Scientist: A histidine stands out on the helical face of this site. What are we binding, and what do we start from?

The target is a histidine-containing phosphotransfer protein from rosids: MATAFKVQLKHLVQSMLDEGILDSQFIQLQALQDASNPNFVAEVITLFCNEAQRIINDLEIYIGQQDVDFSKMDANVHQLKGSSSSIGARRVTLACADLREASDERNKDRCRQVLIRINQEYATLKVKFQNLLQLENTISAIENNHHQFLDGRYSTMANMHQL

The starting design is a 65-residue minibinder: MEFRERIKKLLKTAKKMTSDEVYDFLKEIVETNSPEDAKLMINYLRIFFPAEVDKFEEELEKQEQ

The predicted pose of the binder on its target:
């Protein structure tokens, strides 16, 4: 029934693994999704993207200040590094580690350079996650339509679109 | 119980919690599991409670110093 979309989903995730955008921790998260928790992957992606965007916005504010508060930068980037690692966002995790190093050195110019890289890596990840969510929602709608009337909601897609 | 099923149960419990309950839950995890299992369990909880887990880990580091 949804087999073609499941194959597309598998290929998307595999391409992200091959490019190093994701690591195997994301596979572990996918394995937690089942009939008793059917929207888990979509939920995790949405929670991460909301948190990541908020942190990145705050980091942009801090680096733009005349006197940069490197303690606040480090605290925020530490949280982003932990969250990205927990979902397997490998490239974002590595860029966060570099920003922590630059922040520890109190090197404003390097912090700005690495923050540009974090923005680039997150933008790439976000687009891929939006495609992944579209596939997840399509598969879910097909499987729900088989058992009962489609409720017509795409609330997860709407939330990711607002990111 | 397999580790994956333990994580599913952990997350069901966590979704019912308020932020006030998270600190005590994290303490229980550390006290009742191996260090390796606790680390993994806390990393899954971080997805839902990133600020609370960061604060908990910071407080653990202070106690070790």
């Amino acid at each position: 029934m949804a087999t073609a979309f499941k194959v597309q989903l598998k290929h998307l995730v595999q391409s992200m693994l091959d490019e190093g955008i994701l690591d195997s921790q994301f596979i572990q998260l996918q394995a937690l999704q089942d009939a008793s928790n059917p929207n888990f992957v979509a939920e995790v992606i949405t929670l991460f993207c909301n948190e990541a965007q908020r942190i990145i916005n705050d980091l942009e504010i801090y680096i733009g200040q005349q006197d940069v508060d490197f303690s606040k930068m480090d605290a925020n980037v530490h949280q982003l590094k932990g969250s990205s690692s927990s979902i397997g966002a490998r490239r974002v995790t590595l860029a966060c580690a570099d920003l922590r190093e630059a922040s520890d050195e109190r090197n404003k110019d390097r912090c700005r350079q690495v923050l540009i890289r974090i923005n680039q890596e997150y933008a790439t990840l976000k687009v891929k996650f939006q495609n992944l969510l579209q596939l997840e929602n399509t598969i879910s709608a097909i499987e729900n339509n088989h058992h009962q009337f489609l409720d017509g909601r795409y609330s997860t897609m709407a939330n990711m679109h607002q990111l | 119980m397999e580790f994956r099923e333990r994580i599913k149960k952990l997350l069901k419990t966590a979704k019912k919690m308020t932020s006030d309950e998270v600190y005590d839950f994290l303490k229980e995890i550390v006290e009742t599991n191996s260090p390796e299992d606790a680390k993994l369990m806390i990393n899954y909880l971080r997805i839902f409670f990133p600020a609370e887990v960061d604060k908990f880990e910071e407080e653990l580091e202070k106690q070790e110093q």

Colleague: That is the target's His78. The binder's fourth helix lies near it, while the first and third cover a nonpolar stretch that includes the target's Leu32, Phe40 and Ile87. Every structure and binding outcome here is computed rather than measured.

Scientist: What happens when the binder takes I7Y, A51V and E57Q?

Colleague: Predicted binding is greatly reduced. In the starting design, Ile7 in the first helix rests against the target's Leu32, while Ala51 and Glu57 in the fourth graze its Gln79 and His78. The variant has no reliable placement. Tyrosine or valine may be too bulky, but the changes cannot be separated.

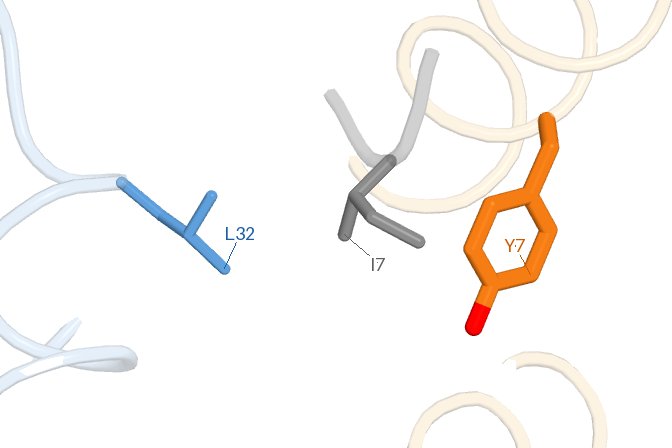
I7Y is overlaid on the earlier pose near the target's Leu32, with the old side chain gray, the new one orange and target residues blue. The close-ups each come from a single predicted structure, whose polar contacts are dashed; the text counts only contacts that most of the models share.

Scientist: How about R4V, R46Y and I47V?

Colleague: That variant scores far below the starting design, and its position is uncertain. Before the changes, the binder's Arg4 lies on the target's Ala31 and Leu32, and Arg46 on its Gly82. Ile47, in the third helix, nestles among the target's Leu29, Val44, Ser86 and Ile87. Valine could underfill that space, though either arginine change might also be responsible.

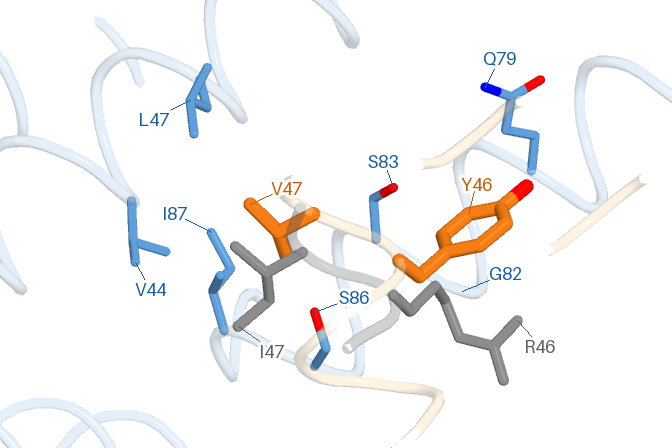
I47V and R46Y are shown with the target's Val44, Gly82, Ser86 and Ile87.

Scientist: And E31K, F48I and E64K?

Colleague: Predicted binding is improved, and this variant becomes the current lead. The binder's Phe48, in the third helix, touches the target's Phe40, Glu43 and Leu47, whereas Ile48 keeps only Leu47. Positions 31 and 64 make no lasting contact before or after. Elsewhere, the binder's Arg4 trades packing on the target's Ala31 for a hydrogen bond to its backbone, Lys8 gains hydrogen bonds to the target's Leu32 backbone and Ser36, and Ile47 leaves the target's Leu29.

The smaller side chain may let the helices settle differently, or the added positive charge may help. No single change can take the credit.

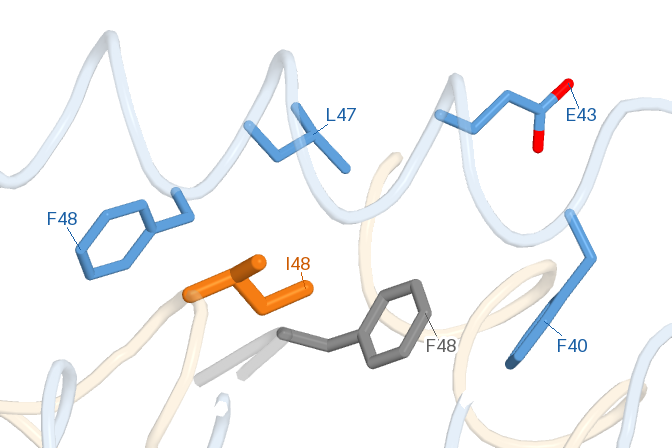
F48I is shown with the target's Phe40, Glu43, Leu47 and Phe48.

Scientist: What does A51E do to that design?

Colleague: It underperforms the current lead in silico. Alanine and glutamate both sit against the target's Gln79, so the contacts don't explain the loss. Possibly the carboxylate pays for shedding water without finding a partner.

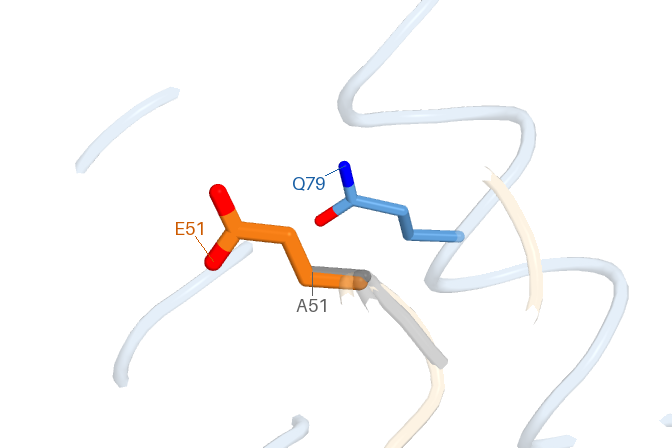
A51E is shown beside the target's Gln79.

Scientist: What about P50F, in the fourth helix?

Colleague: It is predicted to destabilize the complex severely. The binder's Pro50 fits against the target's Glu51, Gln79 and Ser83, and with phenylalanine no dependable arrangement emerges. Proline offers a compact ring and restrains the backbone, and phenylalanine may be unable to replace either feature.

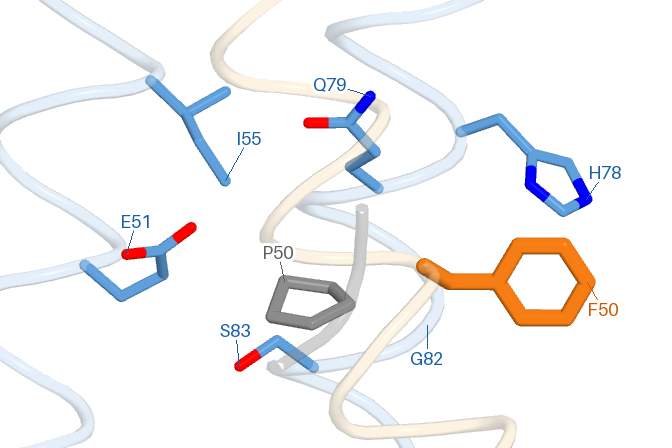
P50F is overlaid on the earlier pose near the target's Glu51, Gln79 and Ser83.

Scientist: And P50R at the same position?

Colleague: That scores far below the current lead. Arginine could in principle pair with the target's Glu51, but the binder cannot be placed with confidence. A complementary charge apparently fails to make up for proline's shape or rigidity.

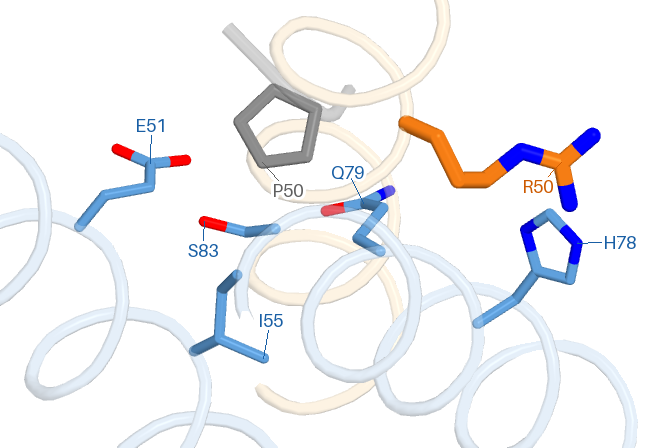
P50R is overlaid on the earlier pose near the target's Glu51, Gln79 and Ser83.

Scientist: How do N43Q, I48A and P50A fare together?

Colleague: Predicted binding is sharply reduced. In the current lead, the binder's Asn43 hydrogen-bonds to the target's Ser86, Ile48 touches its Leu47, and Pro50 sits by its Gln79. The variant has no trustworthy pose. The alanines remove packing surface and glutamine lengthens a polar side chain, so any of them could contribute.

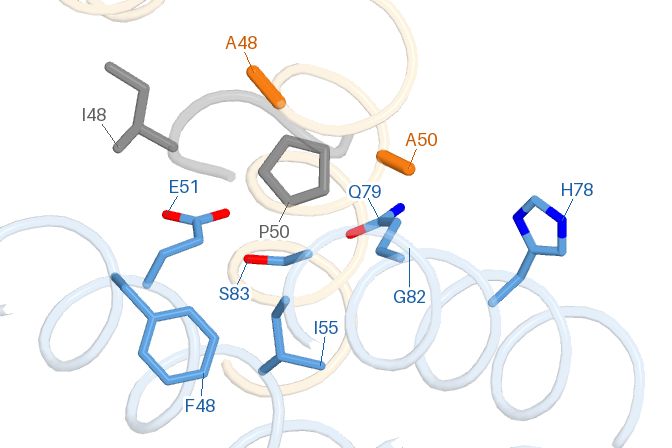
P50A and I48A are overlaid on the earlier pose near the target's Phe48, Glu51, Gln79 and Ser83.

Scientist: What comes of K8Q, in the first helix?

Colleague: It outperforms the current lead in silico and takes its place. Lys8 forms a salt bridge with the target's Asp34, hydrogen-bonds to its Ser36 and Leu32 backbone, and lies against Leu32 and Phe40. Gln8 keeps the backbone bond and the Phe40 contact, hydrogen-bonds to Asp34, and packs against Asn37, giving up the rest. The binder's Arg4 loses its bond to the target's Ala31, and the binder's Glu5 no longer sits close to the like-charged Asp34.

A shorter, neutral amide may suit this partly nonpolar loop edge better than a charge does, and the eased repulsion could help too.

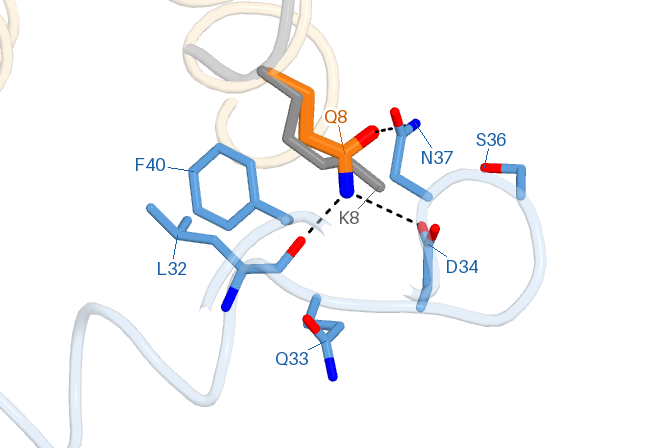
K8Q is shown with the target's Leu32, Asp34, Ser36, Asn37 and Phe40.

Scientist: Does E58K, in the fourth helix, make a difference?

Colleague: Predicted binding is essentially unchanged, so the current lead stays. Glu58 has no persistent partner, and Lys58 only brushes the target's Ala75. The binder's Asp54 shifts its hydrogen bond from the target's His78 to Gln79, while Ala51 loses touch with Gln79. Position 58 seems peripheral enough to accept either charge.

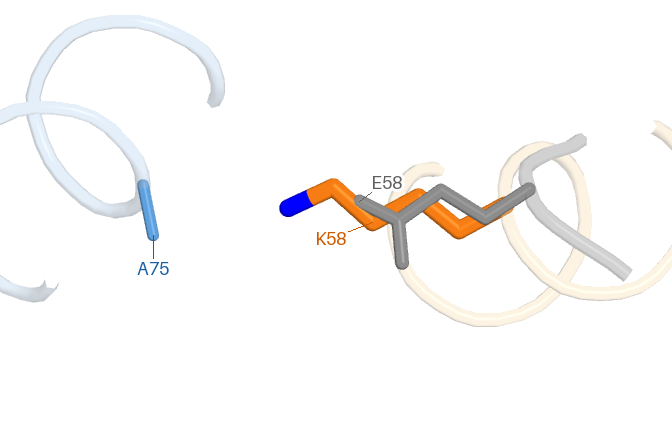
E58K is shown beside the target's Ala75.

Scientist: What about R4E, R46Q and I47V?

Colleague: The variant scores far below the current lead. The binder's Glu4 still touches the target's Leu32, but Arg4's salt bridge to Asp34 is gone, as is Gln8's hydrogen bond to that aspartate. Gln46 stays on the target's Gly82 and adds a hydrogen bond to Ser86. Val47 keeps Ile47's packing on the target's Phe48, Ser86 and Ile87 and its backbone bond to Ser83, but no longer reaches Val44. The binder's Lys15 also picks up the target's Leu47.

An acid near Asp34 and a less filled pocket are both plausible costs, though neither is isolated.

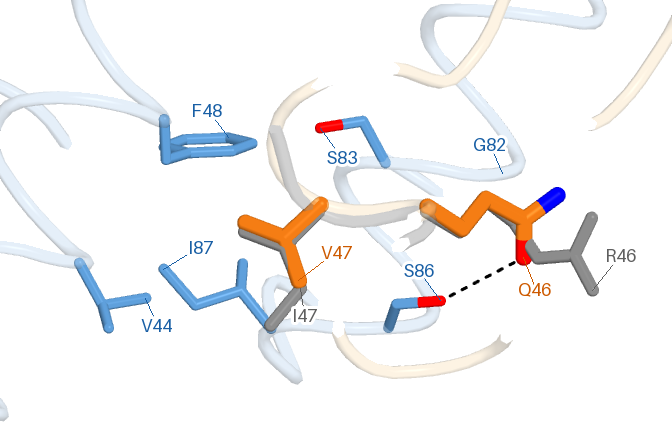
I47V and R46Q are shown with the target's Val44, Phe48, Gly82, Ser86 and Ile87.

Scientist: And D54Y, in the fourth helix?

Colleague: It scores about level with the current lead and is not carried forward. Asp54 hydrogen-bonds to the target's His78, whereas Tyr54 lies across Ala75, His78 and Gln79. The binder's Arg46 gains a backbone bond to the target's Ser83 and Pro50 reaches its Ile55, while Ala51 leaves Gln79. The new packing may roughly offset what is lost.

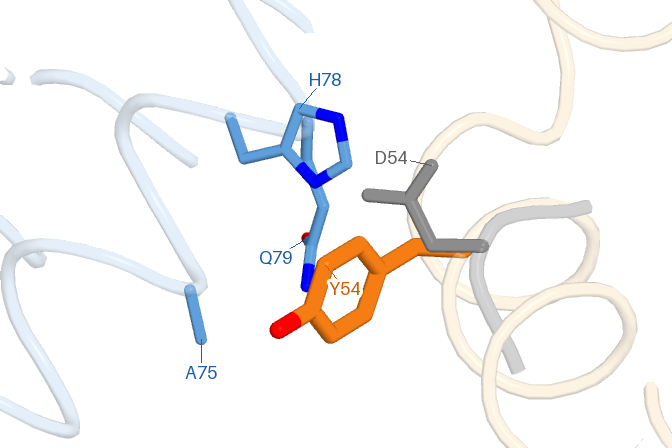
D54Y is shown with the target's Ala75, His78 and Gln79.

Scientist: What does I47K do by itself?

Colleague: It is predicted to destabilize the complex greatly. The binder's Ile47 sits among the target's Val44, Phe48, Ser86 and Ile87, and the lysine variant finds no convincing pose. A largely nonpolar pocket probably cannot compensate for burying a charge and losing the branched side chain.

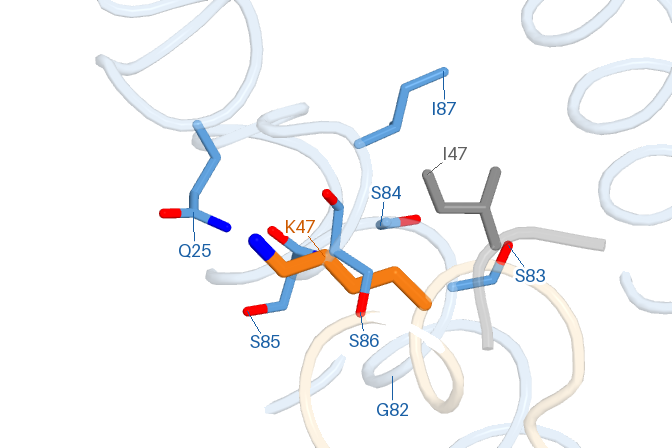
I47K is overlaid on the earlier pose near the target's Ser83, Ser86 and Ile87.

Scientist: How does R4K compare?

Colleague: Predicted binding is about the same, and the current lead keeps Arg4. Lysine preserves both the packing on the target's Leu32 and the salt bridge to Asp34, and also leans against that aspartate. Either long, positive side chain seems to serve.

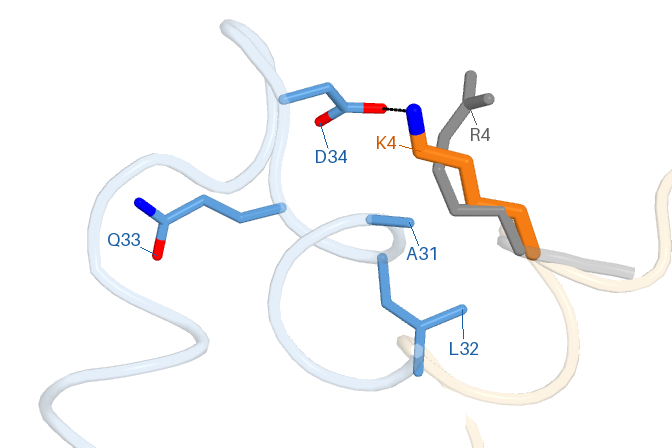
R4K is shown with the target's Ala31, Leu32, Gln33 and Asp34.

Scientist: What happens with R4W, Y44L and I47Q?

Colleague: The variant underperforms by a wide margin in silico, with no reliable placement. Tryptophan cannot form Arg4's salt bridge to the target's Asp34. Leucine replaces the binder's Tyr44, whose ring covers the target's Leu29 and Leu32, and glutamine brings a polar amide to Ile47's pocket. Each could hurt, and their shares are unknown.

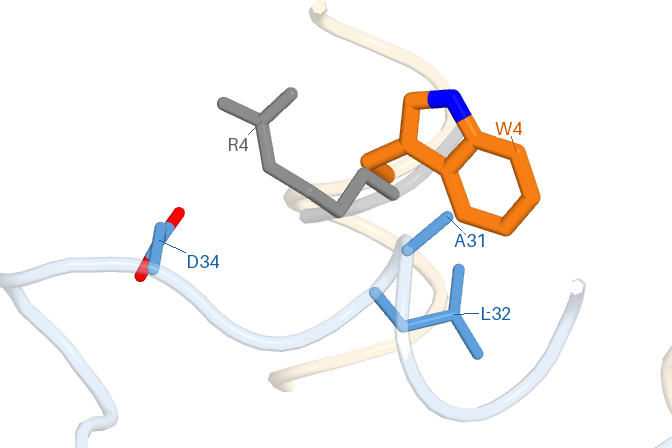
R4W is overlaid on the earlier pose near the target's Ala31, Leu32 and Asp34.

Scientist: And L11F, K15E and I47Q?

Colleague: Predicted binding is heavily reduced, and the pose is uncertain. In the current lead's first helix, Leu11 meets the target's Phe40 and Lys15 forms a salt bridge with its Glu43. Phenylalanine adds bulk, and glutamate would set acid against acid. Another loss involving I47Q fits a nonpolar preference at that position without proving it.

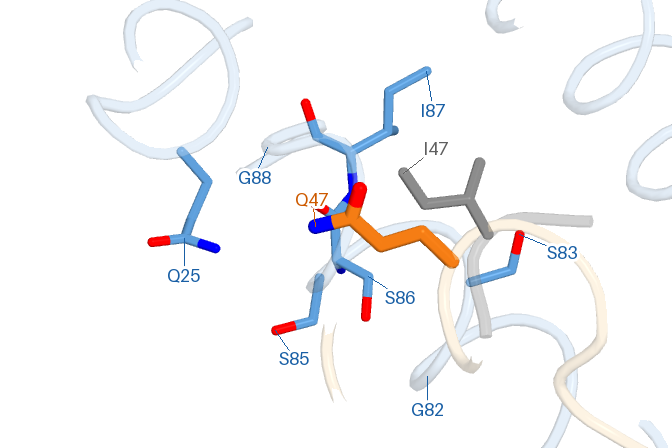
I47Q is overlaid on the earlier pose near the target's Ser83, Ser86 and Ile87.

Scientist: What about P50T?

Colleague: It scores far below the current lead. Proline's fit against the target's Glu51, Gln79 and Ser83 gives way to an unresolved pose. Threonine is close to proline in size, so bulk alone is unlikely to explain the losses here. The ring's shape or backbone restraint is a better guess.

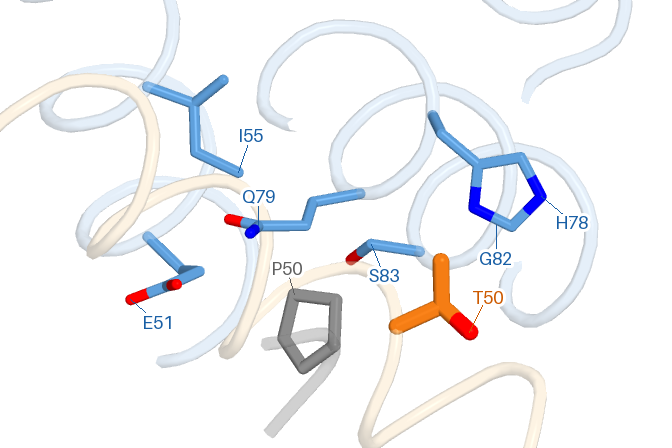
P50T is overlaid on the earlier pose near the target's Glu51, Gln79 and Ser83.

Scientist: Which design comes out best overall?

Colleague: The one carrying K8Q, E31K, F48I and E64K. It scores above the starting design, and its interface is predicted with confidence.

Its sequence is: MEFRERIQKLLKTAKKMTSDEVYDFLKEIVKTNSPEDAKLMINYLRIIFPAEVDKFEEELEKQKQ

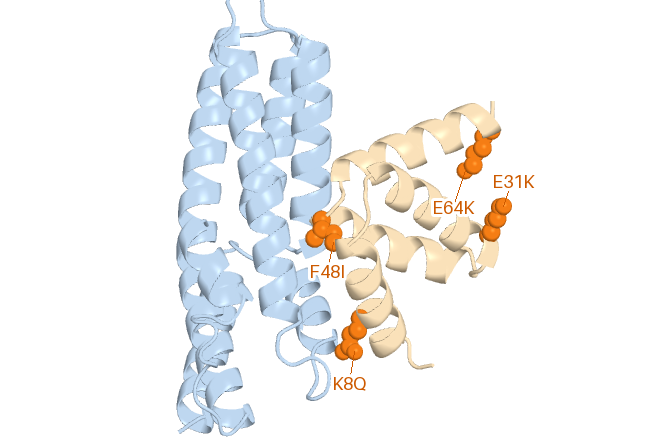
The final complex has the target in pale blue and the binder in pale orange, with side chains that differ from the start as orange spheres.

Scientist: So what does this target want from a binder?

Colleague: The predictions favor isoleucine at binder position 47, in the pocket formed by the target's Val44, Phe48, Ser86 and Ile87, and proline at 50, against its Gln79 and Ser83. By the target's Asp34, they favor glutamine over lysine at binder position 8 and accept arginine or lysine at 4.

The best design also covers the target's Leu32 with Ile7 and Tyr44, Phe40 with Leu11, and Leu47 with Ile48. It pairs Lys15 with the target's Glu43 and Asn43 with its Ser86, although none of these positions is changed alone. The edge near the target's His78 looks more forgiving, accepting aspartate or tyrosine at binder position 54 and either charge at 58.

The predictions argue against replacing the binder's Pro50, putting lysine at 47 or putting glutamate at 51. More tentatively, they disfavor valine or glutamine at 47 and acids facing the target's Asp34 or Glu43.